Scientist: The target is a CHK kinase-like domain-containing protein from Panagrolaimus. The site is a largely hydrophobic helical surface beside a short stretch of strand.

Target sequence: MEENHDLFPVLVHGAIWPGNVLWSSKNNSELLSIIDWQGCFVGSPTADLAALLAISVSAEERQNREDEYLEYYIQKFEQFRDREKFSAIDFGTIKESYGRSLLYSMIELMVVIISNPLDDVIEEKGEIFGVMTKRLKALIEDLLLE

Starting 63-residue minibinder: RILFFALIMFNPKTMKFFVIVIEVDLSDDDPAKIYILYDGRDNPFDYEDDAIDLGERILEALN

Colleague: All the structures and binding effects here come from computation, with nothing measured. Each mutant is compared with the baseline, the best design so far.

Scientist: Does M9→R + I22→L reduce the binder's predicted affinity?

Colleague: No, it seems steady, so the baseline stays. On the binder's first strand, R9 keeps methionine's contact with target V111 and adds a salt bridge to E108. On the second, L22 keeps target M110 and reaches I114. The pose shifts, and the added contacts bring no clear benefit.

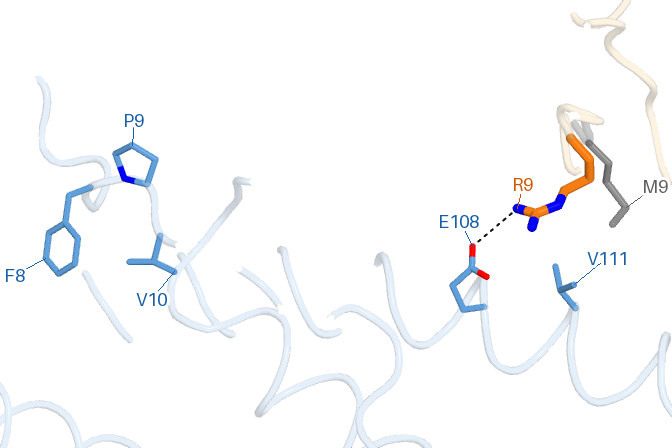
M9→R near target E108 and V111, with the old side chain gray, the new one orange and target residues blue. The close-ups each come from a single predicted structure, whose polar contacts are dashed; the description keeps to bonds found in a majority of the models.

Scientist: Is I8→P + L59→I predicted to improve on the baseline?

Colleague: Yes, it is an improvement, and both changes carry forward. Neither position, in the first strand and the helix respectively, touches the target consistently before or after. The binder shifts, bringing its L3 against target I140 while loosening contacts with V111 and G130. The benefit may be indirect.

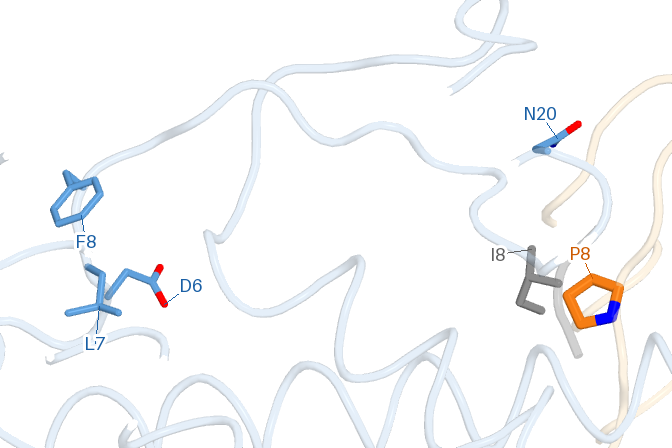
I8→P, with target D6, L7, F8 and N20.

Scientist: Is M9→L + I34→V an upgrade for binding?

Colleague: No, it's a large predicted downgrade. L9 rests on target V111, which methionine only grazes. On the third strand, the smaller V34 keeps target I113 but loses T133, L136 and a backbone hydrogen bond to I128. Those losses may matter, but the two changes aren't separated.

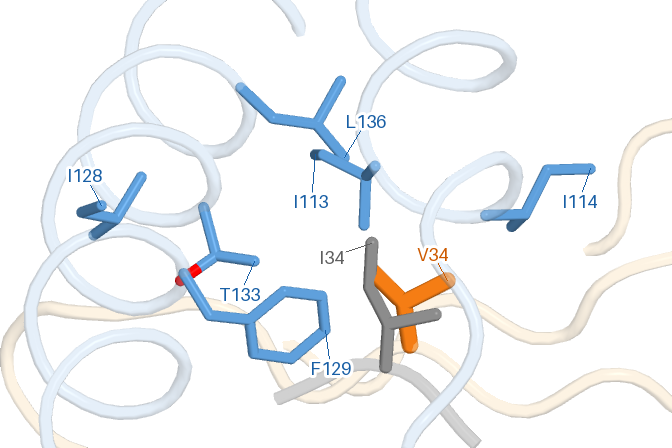
I34→V, with target I113, I128, T133 and L136.

Scientist: I'm curious whether F10→I + P31→D leaves the target bound more firmly.

Colleague: Yes, more firmly in the prediction, and this becomes the baseline. In the binder's loop, D31 keeps proline's contact with target K134 and adds a hydrogen bond to T133. A carboxylate plausibly suits that hydroxyl and the nearby lysine. A backbone bond to target K137 also passes from binder D30 to L26. Position 10 makes no stable contact either way, but could contribute.

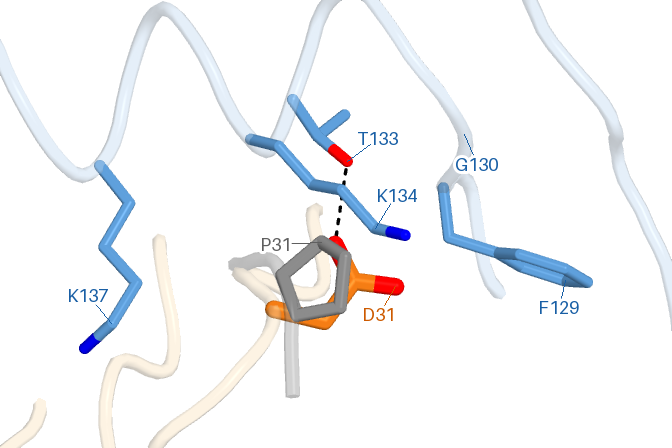
P31→D, with target T133, K134 and K137.

Scientist: Describe what F18→Y + I34→V does to predicted affinity.

Colleague: It rises, and both changes join the baseline. V34 gives up packing against target I128, T133 and L136, but keeps I113 and, this time, the backbone bond to I128. Binder V24 gains target I140, and binder Y35 gains target G126. Valine may suit this spot provided the strands stay paired, though Y18, on the second strand and without lasting target contact, may share the credit.

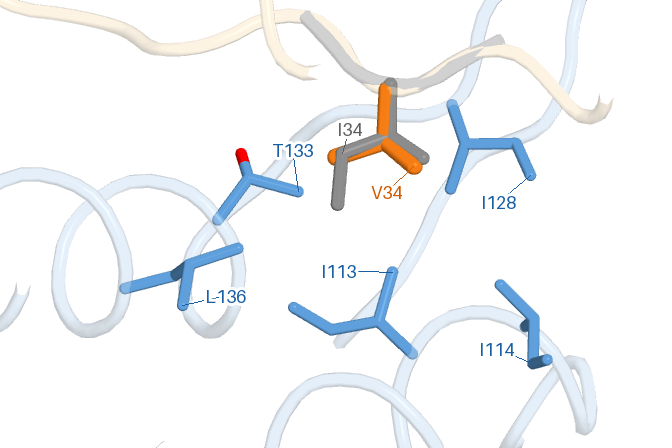
I34→V, with target I113, I114, I128, T133 and L136.

Scientist: Does D31→E + A32→I reduce predicted affinity?

Colleague: Yes, it seems to drop sharply. E31 loses aspartate's contacts with target T133 and K134. I32 reaches target L136 but lacks alanine's backbone bond to T133, and binder L3 and V24 lose their packing. The extra bulk may keep the loop from seating closely.

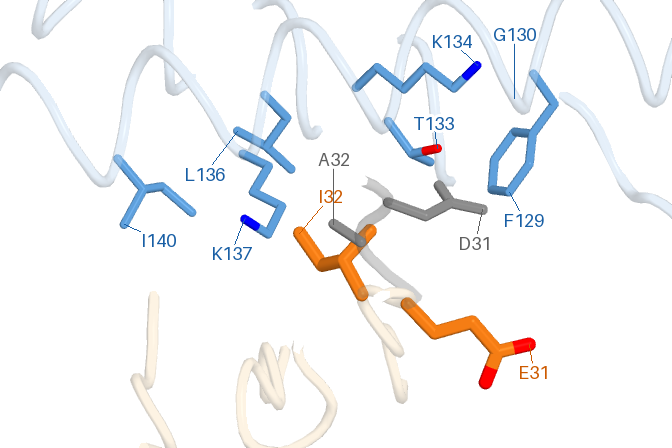
D31→E + A32→I, with target T133, K134, L136 and K137.

Scientist: Is L7→N + Y35→F expected to be an improvement?

Colleague: No, a big step backward. First-strand N7 still touches target M110 and I114, but puts a polar amide where leucine matches their hydrophobic surfaces. Third-strand F35, lacking tyrosine's hydroxyl, loses the hydrogen bond to target E127 and the contact with G126. Either change could be costly.

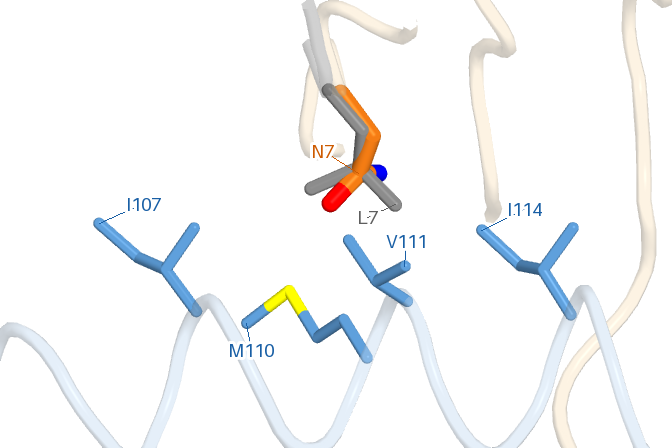
L7→N, with target I107, M110, V111 and I114.

Scientist: Is M9→Y + L26→V an upgrade over the baseline?

Colleague: No, it's a predicted downgrade. Y9 extends from target V111 to I114, but in the loop the shorter V26 loses leucine's contact with target I140. Binder positions 26 and 28 both lose backbone bonds to target K137, which may outweigh the ring's added packing.

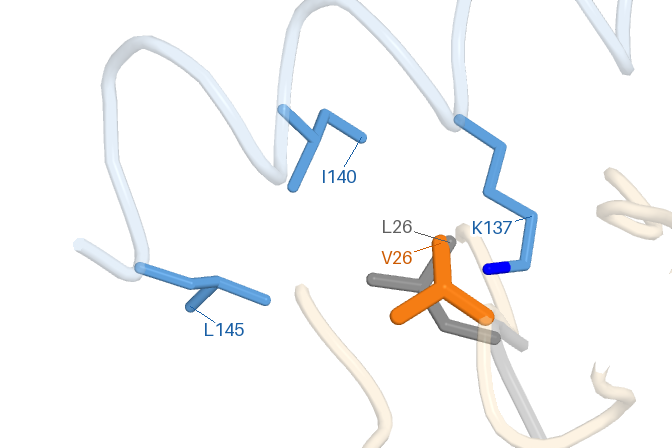
L26→V, with target K137, I140 and L145.

Scientist: Does D30→E + A32→Q leave the target held more firmly?

Colleague: No, far less firmly, as modelled. The binder adopts a different pose, with Q32 against target I107, away from alanine's place by T133 and K137. E30 has no steady contact, though aspartate's is already marginal. Glutamine may be too large for the original spot.

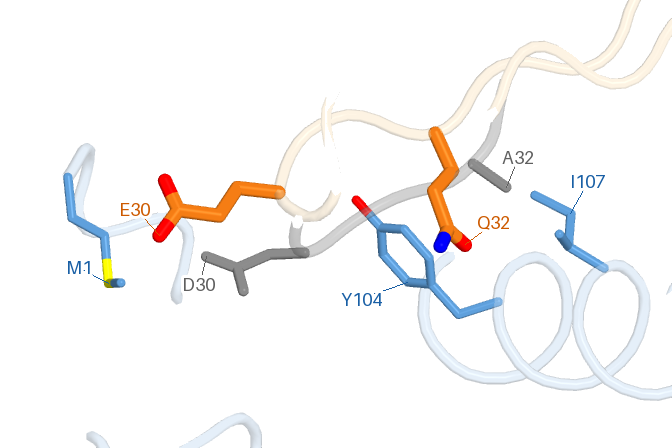
D30→E + A32→Q near target Y104 and I107, with the old binder overlaid on the new pose.

Scientist: How does predicted affinity respond to A32→M + Y35→R?

Colleague: It falls steeply. Like isoleucine, M32 gains target L136 but loses the backbone bond to T133, and binder L3 and V24 again lose their packing. R35 might in principle pair with target E127, yet it keeps none of tyrosine's contacts with G126 and E127.

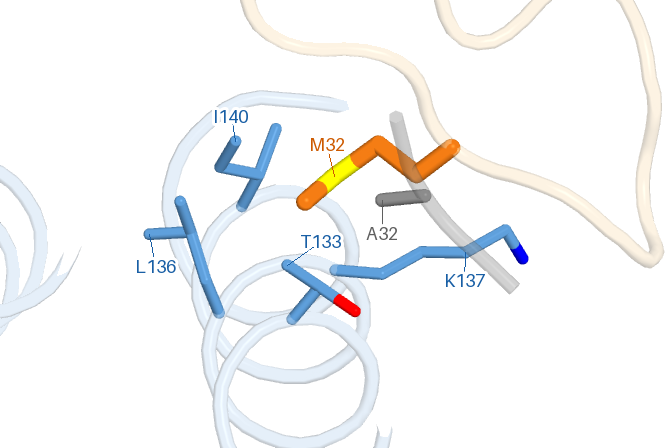
A32→M, with target T133, L136, K137 and I140.

Scientist: Does F5→M + L26→E weaken predicted binding?

Colleague: Yes, it seems much weaker. No reliable pose emerges, so the new contacts are unknown. In the baseline, first-strand F5 lies against target M110, I140 and L144, and binder L26 also covers I140. Removing the ring or bringing a charge to that hydrophobic patch could be responsible.

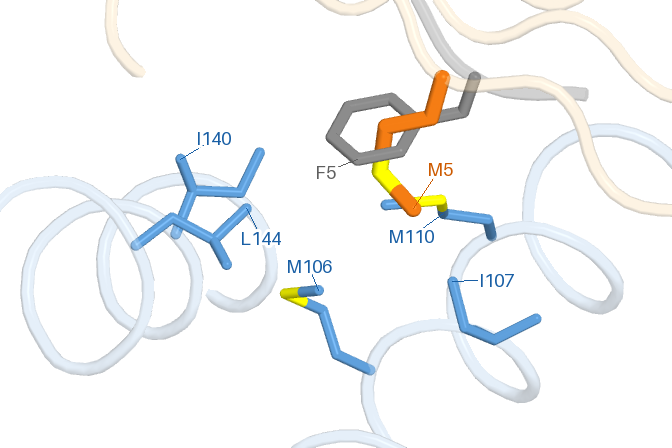
F5→M near target M110, I140 and L144, with the mutant overlaid on the baseline pose.

Scientist: Is D31→E + V34→I predicted to be an improvement?

Colleague: No, a step backward. E31 keeps the hydrogen bond to target T133 here. I34 regains target T133 and L136 but loses the backbone bond to I128, while binder L3 and V24 come off target I140. Longer side chains may gain local contact at the expense of overall fit.

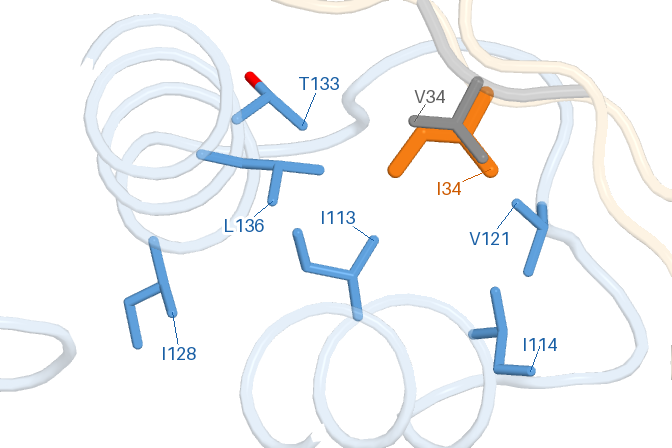
V34→I, with target I113, I128, T133 and L136.

Scientist: Would V24→L + L26→F be an upgrade?

Colleague: No, it's computed to be a severe downgrade, with no trustworthy pose. The baseline's second-strand V24 and loop L26 together cover target L136, K137 and I140. Both replacements are hydrophobic but larger, so crowding is a reasonable guess.

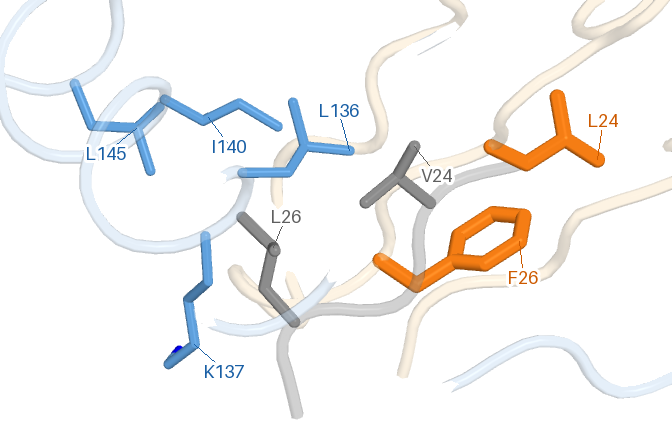
V24→L + L26→F near target L136, K137 and I140, with the mutant overlaid on the baseline pose.

Scientist: I wonder whether L3→K + V34→I holds the target more firmly.

Colleague: No, much less firmly in the prediction, and the binder can't be placed with confidence. Lysine puts a charge where first-strand L3 meets target I140, and isoleucine adds bulk where valine meets target I113. Without new contacts to inspect, the cause is uncertain.

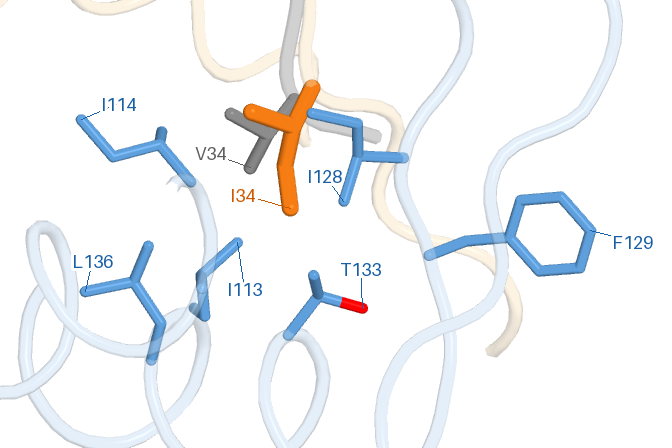
V34→I near target I113 and I128, with the mutant overlaid on the baseline pose.

Scientist: Describe the effect of L7→A + A32→K.

Colleague: Predicted affinity falls a long way, and the binder docks differently. A7 loses leucine's packing against target M110 and I114 and only brushes I140. K32 leaves target T133 and K137 for Y104, I107 and a salt bridge with E108, which apparently cannot make up for the original fit.

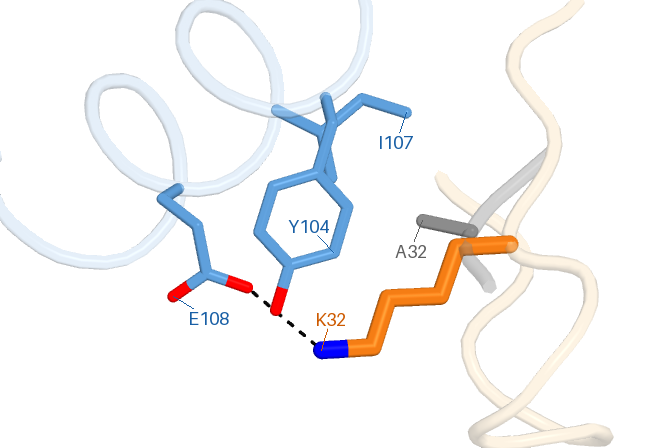
A32→K near target Y104, I107 and E108, with the old binder overlaid on the new pose.

Scientist: Does M9→Q + V34→I reduce predicted affinity?

Colleague: Yes, it seems to decrease. Q9 still touches target V111, though it is more polar than methionine. I34 adds target T133 and L136 and keeps the backbone bond to I128, so that bond alone is no guarantee. Binder K33 loses its salt bridge to target E127, which may contribute.

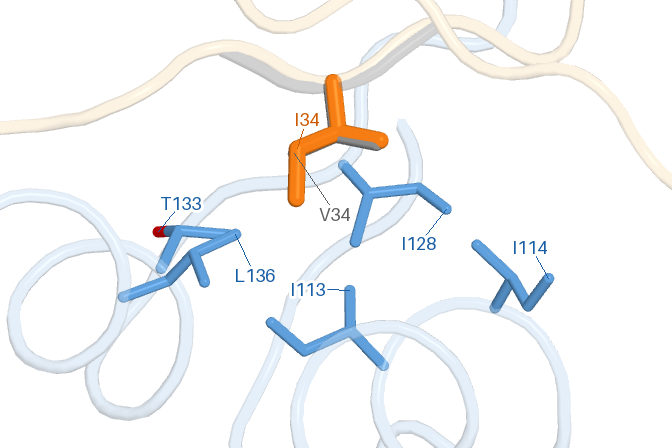
V34→I, with target I113, I114, I128, T133 and L136.

Scientist: Which design comes out best overall?

Colleague: The one carrying I8→P + F10→I + F18→Y + P31→D + I34→V + L59→I. It is predicted to bind far better than the start, with a confidently modelled interface.

Final sequence: RILFFALPMINPKTMKFYVIVIEVDLSDDDDAKVYILYDGRDNPFDYEDDAIDLGERIIEALN

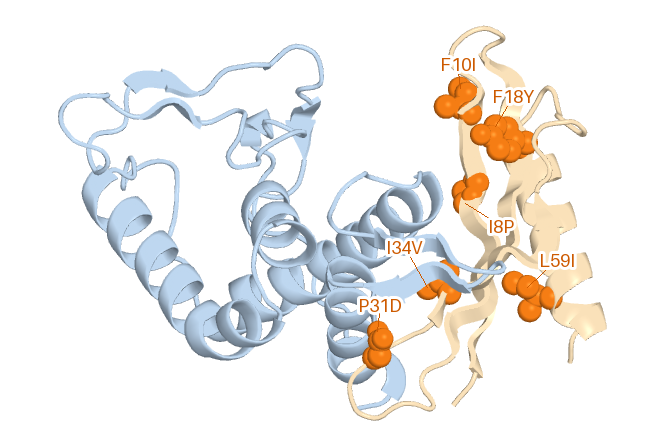
The final complex, with the target pale blue, the binder pale orange and side chains that differ from the start as orange spheres.

Scientist: What does this target want from a binder?

Colleague: The changes come in pairs, so single-position preferences are inferences. The predictions favor a hydrophobic sheet face, made of binder L3, F5, L7, M9, I20, I22, V24 and I36, over target M110, V111, I114, L136, I140 and L144.

In the binder's loop, they favor leucine at 26, a short hydrogen-bonding aspartate at 31 and a small alanine at 32, close against target T133, K134 and K137. On the third strand, they favor a compact V34 whose backbone pairs with target I128, flanked by a positive K33 and a hydroxyl-bearing Y35 that both engage target E127.

They argue against polar or charged residues on the central hydrophobic patch, although R9 appears tolerated beside target E108. They also disfavor shrinking binder L7 or L26, enlarging positions 24 and 26 together and, most consistently, putting a larger side chain at 32.